# A nanobody against an acidic helix in a BON domain

A helix that mixes carboxylates with small and aliphatic side chains poses a problem for a binder. Its nonpolar surface is favorable to bury, but the charged groups alongside give up their water only at a cost. The site considered here, on a BON domain-containing protein from Burkholderiaceae, consisted of such a helix with an adjoining strand and nearby loops.

Target sequence: MRSTSSRSSESARLTDAQIAAEAARRLAWDSAVPPGAVRVKVARGRITLSGELQREAQRAAMLEDVTRLFGVTSVADRTVVRQG

Starting nanobody (VHH) sequence: QLQLVESGGGLVQPGGSLRLSCEASGSTISTYTMAWYRQAPGKQRELVAWISTGGLTIYADSVKGRFTISRDNAKNTVYLQMNSLRPEDTAIYYCAAYRRGRGGVKQHWGKGTPVTVSS

Structure prediction before any mutation:
Amino acid sequence: MRSTSSRSSESARLTDAQIAAEAARRLAWDSAVPPGAVRVKVARGRITLSGELQREAQRAAMLEDVTRLFGVTSVADRTVVRQG
Amino acid sequence: QLQLVESGGGLVQPGGSLRLSCEASGSTISTYTMAWYRQAPGKQRELVAWISTGGLTIYADSVKGRFTISRDNAKNTVYLQMNSLRPEDTAIYYCAAYRRGRGGVKQHWGKGTPVTVSS
């Protein structure tokens, strides 16, 4: 079924699913963040990040990306940086 | 260019408070995001608190409600107010600065200040 949802309905507030999709899209476009390294969960506007990174600079880029999103009330960073 | 020097660490009893300072030199911190990390013996370094150029903050779950990061760009200094300290807060605390540039993220680290929380 070809959905007309390609033009999302505007709402007063973003849903958790919309926040998660925007976070994933922003992270995927950021070359400073390794592709596939970060998993995003959102509950009640709270973003939780998990996964493995290789350098603290990648964590900094990731946090910068998600803290600029509208609708985010808080960010919890559960990623680990594994040197190597 | 940018150098970071932490101070304010020491020995404190559980339930006590400490205020860490990170004084920057060689460049202003106004364009940097700033962070505090800690590393306990035998453990990986972990992010404790993070503050954007605009003052937005992020905290590790383990310190939320007890620690407060702040910045004073006029004094070129970042602070970590640590209240209700617990033995598990024992670690070396590091100040870090990050800025996105044309060649990627620039990253600077202090040498750390030790904090010991013991009864």

Residues were numbered sequentially along each chain, without an antibody numbering scheme. All structures and binding outcomes came from computation, and none was measured. Each design carried one swap in the binder and was compared with the working design, the best sequence up to that point.

## 1. R100W

The swap R100W, in the binder's CDR3, was predicted to destabilize the complex severely, and it was dropped. Arg100 had formed salt bridges with target Asp30 and Glu64. With tryptophan, the binder could not be placed reliably, so its new contacts were unknown. A neutral indole cannot balance carboxylate charge, which probably contributed to the loss.

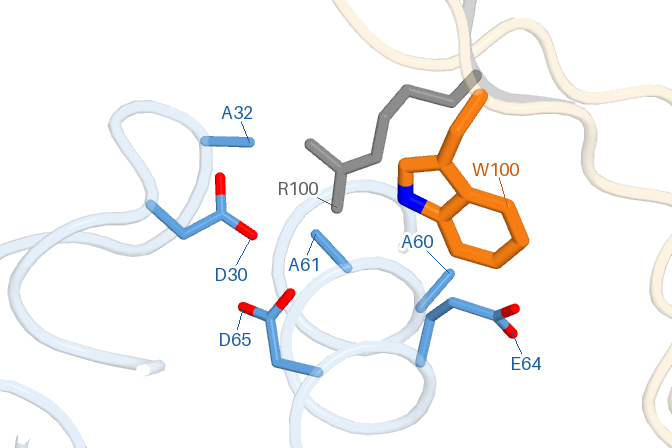
R100W is shown with the old side chain in gray, the new one in orange and target residues, including Asp30, Glu64 and Asp65, in blue. Throughout, dashed lines are the polar contacts of just the one model drawn; only those that persist from model to model count as bonds in the text.

## 2. I58L

In CDR2, I58L was predicted to destabilize the complex, so isoleucine stayed. Ile58 had rested against target Leu63 on the helix and Val75 on the strand. Leucine kept Val75 but exchanged Leu63 for Thr67. Because these side chains are isomers, the position of the branch seemed to matter here.

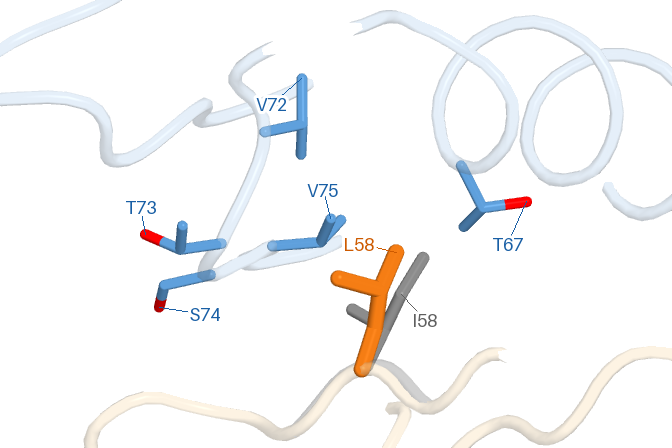
I58L is shown near target Thr67 and Val75, with the old binder laid onto the new pose.

## 3. Y98R

Predicted stability was essentially unchanged by Y98R in CDR3, and the swap was not kept. Tyr98 had touched target Ala60. Arginine preserved that contact and lay against target Glu64 in a salt bridge, while the pose shifted and binder Arg100 met target Ala61. The added ion pair may only have repaid the cost of desolvating it and giving up the ring.

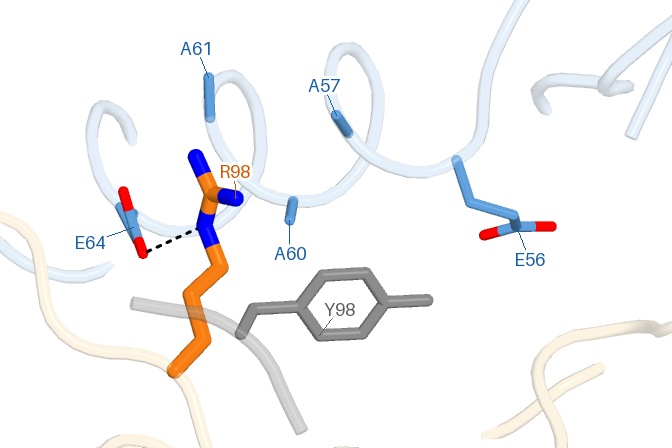
Y98R is shown with target Ala60, Ala61 and Glu64.

## 4. Q107N

Shortening a CDR3 amide with Q107N was predicted neither to stabilize nor to destabilize the complex, and glutamine remained. Gln107 had contacted target Glu56 and hydrogen-bonded to the backbone of Ala57, whereas asparagine simply leaned on Ala57. The hydrogen bond was apparently worth little, as is common where water can take its place.

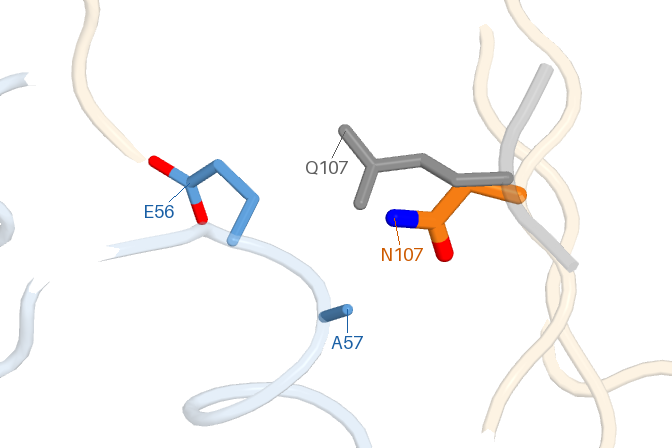
Q107N is shown beside target Glu56 and Ala57.

## 5. R100H

The design carrying R100H was predicted to form a less stable complex and was set aside. No dependable binding geometry emerged to show what replaced the salt bridges from Arg100 to target Asp30 and Glu64. Histidine is shorter than arginine and mostly uncharged at neutral pH, so it probably paired poorly with these acids.

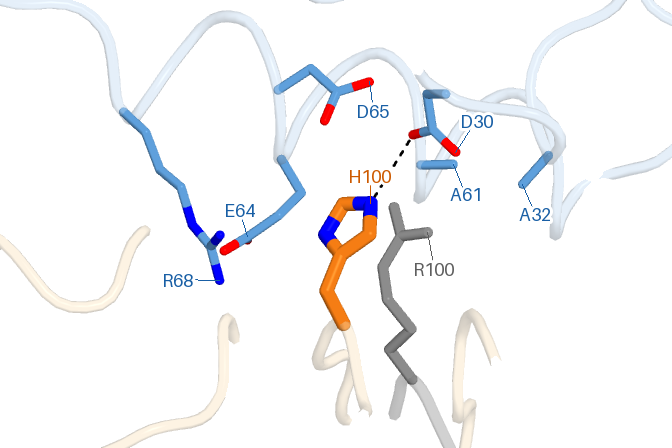
R100H is shown with target Asp30, Glu64, Asp65 and Arg68.

## 6. W50I

A large destabilization was predicted for W50I in CDR2, and tryptophan was retained. Trp50 had covered target Leu63, Glu64 and Thr67, spanning a turn of the helix. The isoleucine variant had no well-defined placement. Although still hydrophobic, the smaller side chain presumably could not replace the broad face of the indole.

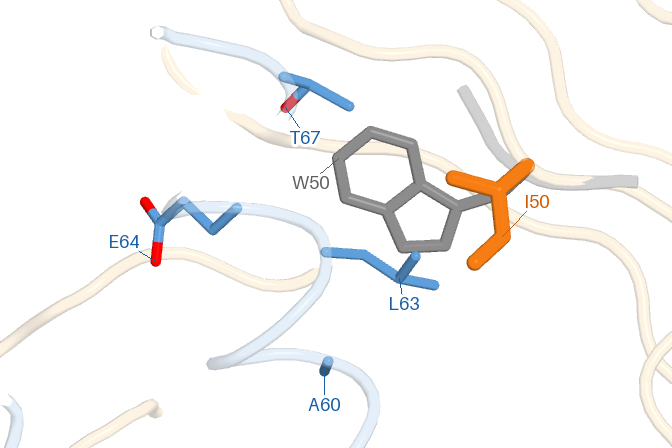
W50I is shown against target Leu63, Glu64 and Thr67.

## 7. R100N

R100N was predicted to destabilize the complex strongly and was not adopted. Where arginine had bridged target Asp30 and Glu64, asparagine gave a model too uncertain to interpret. Its short, neutral amide can donate hydrogen bonds, so the result suggested that polarity alone was insufficient.

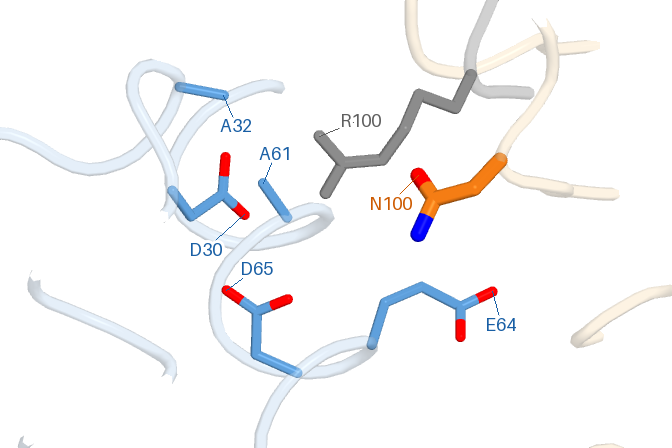
R100N is shown near target Asp30, Glu64 and Asp65.

## 8. T53I

The CDR2 swap T53I was predicted to stabilize the complex, and it entered the working design. Neither threonine nor isoleucine at this position made a persistent contact with the target. Elsewhere, binder Arg100 settled against target Ala61 and gained a hydrogen bond to its backbone. An indirect effect on the binding loops was possible, but the contacts did not explain how the swap acted.

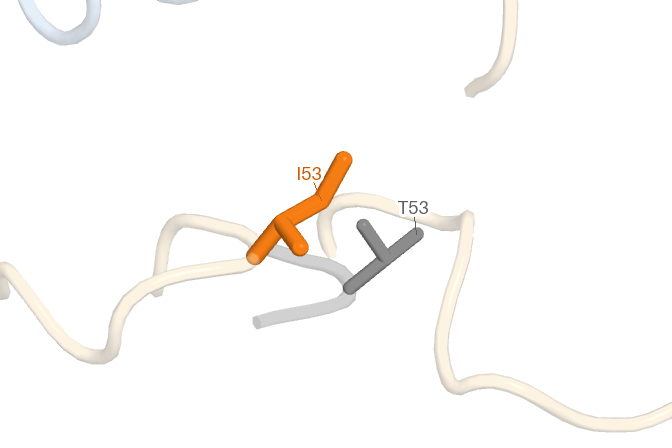
T53I is shown with no target residue close enough to be drawn.

## 9. R100N

With Ile53 in place, R100N was again predicted to destabilize the complex greatly, and arginine stayed. In this working design, Arg100 paired with target Asp30, Glu64 and Asp65, besides its packing and backbone hydrogen bond at Ala61. The asparagine variant could not be positioned with any certainty. Whatever Ile53 contributed, it evidently did not make arginine dispensable.

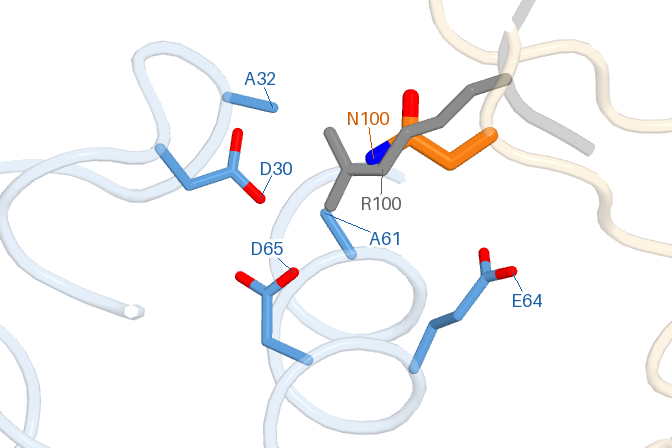
R100N is shown with target Asp30, Ala61, Glu64 and Asp65.

## 10. Y98F

Removing a hydroxyl through Y98F was predicted to stabilize the complex greatly, and the swap was carried forward with T53I. Tyr98 had by now lain against target Ala60, Ala61 and Glu64, with a hydrogen bond to Glu64. Phenylalanine instead covered Glu56, Ala57 and Ala60, nearer the start of the helix.

One plausible reading was that the ring, freed of a polar group needing a partner, could sit more favorably on the alanine-rich surface. This agreed with design 3, where a salt bridge from the same position to Glu64 had brought no net benefit.

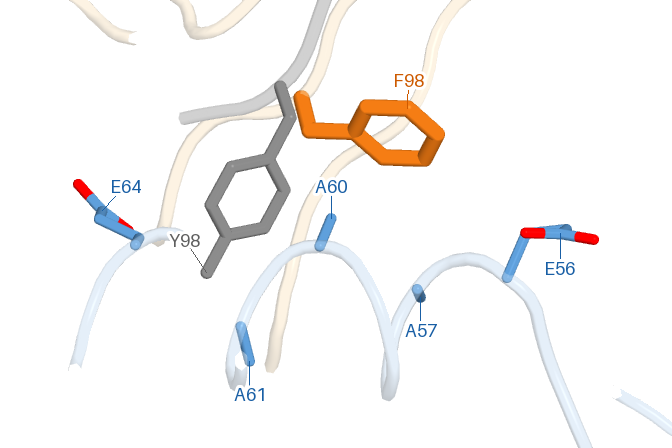
Y98F is shown with target Glu56, Ala57, Ala60, Ala61 and Glu64.

## 11. R100F

For R100F, the prediction was a much less stable complex, and the swap was discarded. Phenylalanine touched target Ala60, Ala61 and Glu64, but the salt bridges to Asp30, Glu64 and Asp65 vanished, along with the hydrogen bond to the Ala61 backbone. Binder Phe98 also lost touch with target Glu56 and Ala57. Arginine had stood near the like charge of target Arg26, yet relieving that repulsion apparently counted for much less than these losses.

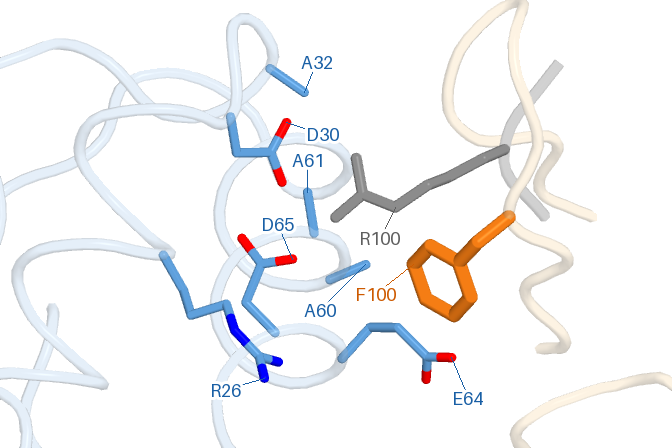
R100F is shown among target Arg26, Asp30, Ala60, Ala61, Glu64 and Asp65.

## 12. L56V

L56V, in CDR2, left the predicted stability about where it was, and leucine was kept. Binder Leu56 had rested on target Thr67, and valine did the same. That contact seemed to tolerate a somewhat smaller aliphatic side chain.

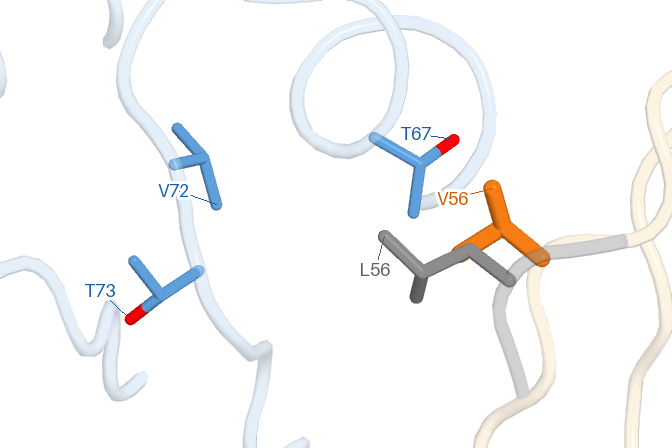
L56V is shown near target Thr67, Val72 and Thr73.

## 13. L56K

Introducing a charge with L56K had no appreciable effect on predicted stability, so the working design stood. Lysine preserved leucine's contact with target Thr67 and added a hydrogen bond to that residue's backbone. Its methylene chain probably stood in for leucine, while the new bond offered little advantage over hydration.

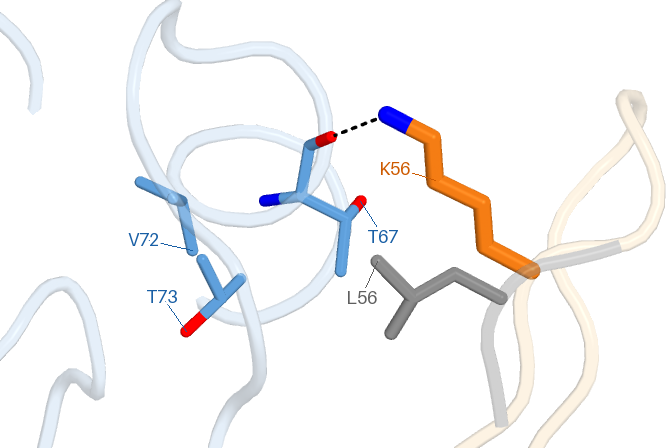
L56K is shown beside target Thr67, Val72 and Thr73.

## 14. F98L

Exchanging a ring for a branched chain, F98L was predicted to destabilize the complex sharply and was rejected. Phe98 had covered target Glu56, Ala57 and Ala60, whereas leucine only grazed Ala60 and Glu64.

The changes spread across the interface. Binder Tyr37 lost its hydrogen bond to target Glu56, and binder Trp50 and Leu56 both left target Thr67. New contacts did not compensate: binder Thr33 hydrogen-bonded to target Glu64, Trp50 met target Ala60, and Leu56 met target Val75. The flat ring therefore appeared to help seat the whole binder in a way that hydrophobicity alone could not.

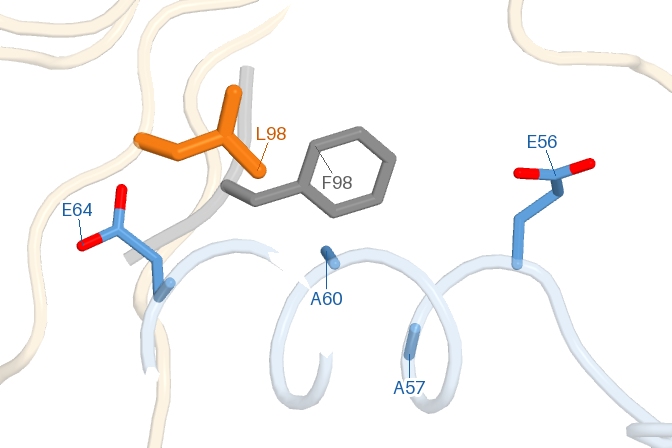
F98L is shown with target Glu56, Ala57, Ala60 and Glu64.

## 15. L56F

A more stable complex was predicted for L56F, which joined T53I and Y98F in the working design. Leucine had reached only target Thr67. Phenylalanine held that contact and extended over Val72 and Thr73 in the loop and Ser74 and Val75 in the strand. Valine and lysine had remained confined to Thr67 and made no difference, so the wider coverage was the likely source of the gain.

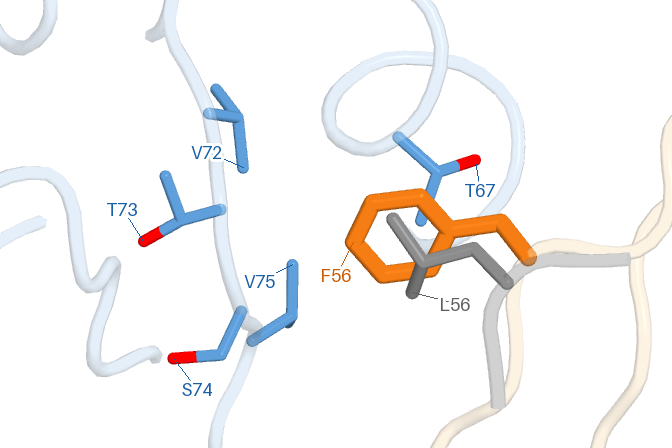
L56F is shown with target Thr67, Val72, Thr73, Ser74 and Val75.

## 16. R100V

The swap R100V was predicted to destabilize the complex heavily, and it went no further. Valine touched target Ala61 and Glu64 but could not reproduce arginine's salt bridges to Asp30, Glu64 and Asp65 or its hydrogen bond to the Ala61 backbone. Binder Thr33 also parted from target Glu64. As with phenylalanine, nonpolar contact seemed a poor substitute for charge pairing in this acidic cluster.

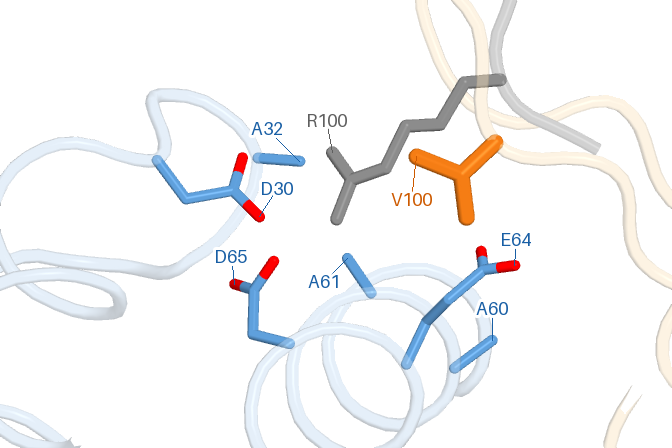
R100V is shown among target Asp30, Ala61, Glu64 and Asp65.

## 17. I58L

Made alongside Phe56, I58L was once more predicted to destabilize the complex, and isoleucine was retained. Ile58 had contacted target Leu63, Thr67 and Val75, and leucine gave up Thr67. In design 2 it had given up Leu63 instead. The common factor appeared to be shape, with the β-branched isomer fitting better between helix and strand in both settings.

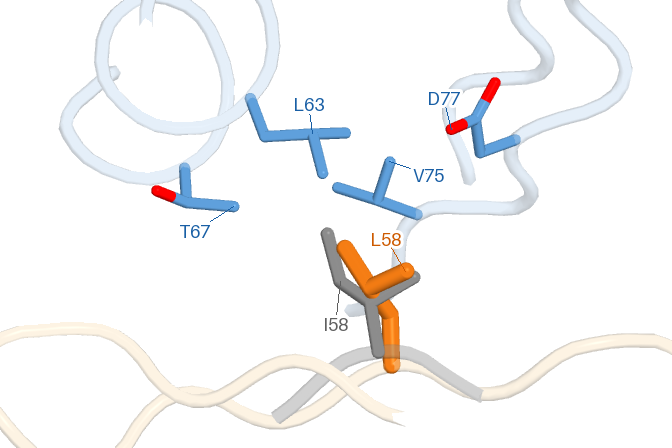
I58L is shown with target Leu63, Thr67, Val75 and Asp77.

## The resulting design and the preferences of the site

The best design overall carried T53I/L56F/Y98F. It was predicted to form a far more stable complex than the starting nanobody, and its interface was modelled with confidence.

Final sequence: QLQLVESGGGLVQPGGSLRLSCEASGSTISTYTMAWYRQAPGKQRELVAWISIGGFTIYADSVKGRFTISRDNAKNTVYLQMNSLRPEDTAIYYCAAFRRGRGGVKQHWGKGTPVTVSS

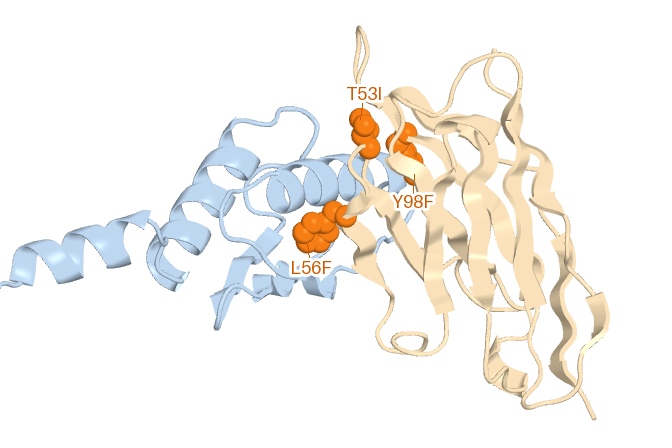
The whole final complex is shown with the target in pale blue, the binder in pale orange and the side chains that differ from the start as orange spheres.

The predictions favored a binder that met the target's acidic cluster with a long, positively charged side chain and covered the neighboring surface with aromatic rings. Binder Arg100 supplied the charge, pairing with target Asp30, Glu64 and Asp65, and every replacement tried was unfavorable. Among the binder's rings, Phe98 lay on the alanine-rich start of the helix, Trp50 spanned its later portion, and Phe56 reached the adjoining loop and strand. Isoleucine was preferred to leucine at position 58, and to threonine at position 53, although the latter preference had no direct contact to explain it.

Framework residues completed the modelled interface, with binder Tyr37 and Trp109 on target Glu56, Leu47 on target Arg59, and Asp61 paired with target Arg78. These were never varied, so their importance remained untested.

The predictions argued against removing the charge at binder position 100, replacing the rings at 50 or 98 with branched aliphatic groups, or keeping the hydroxyl at 98. Extra polar bonds from Arg98 or Lys56 brought no evident gain, and the one from Gln107 could be lost without evident cost. Outside the acidic cluster, they favored well-fitted nonpolar surface over additional hydrogen bonds and ion pairs.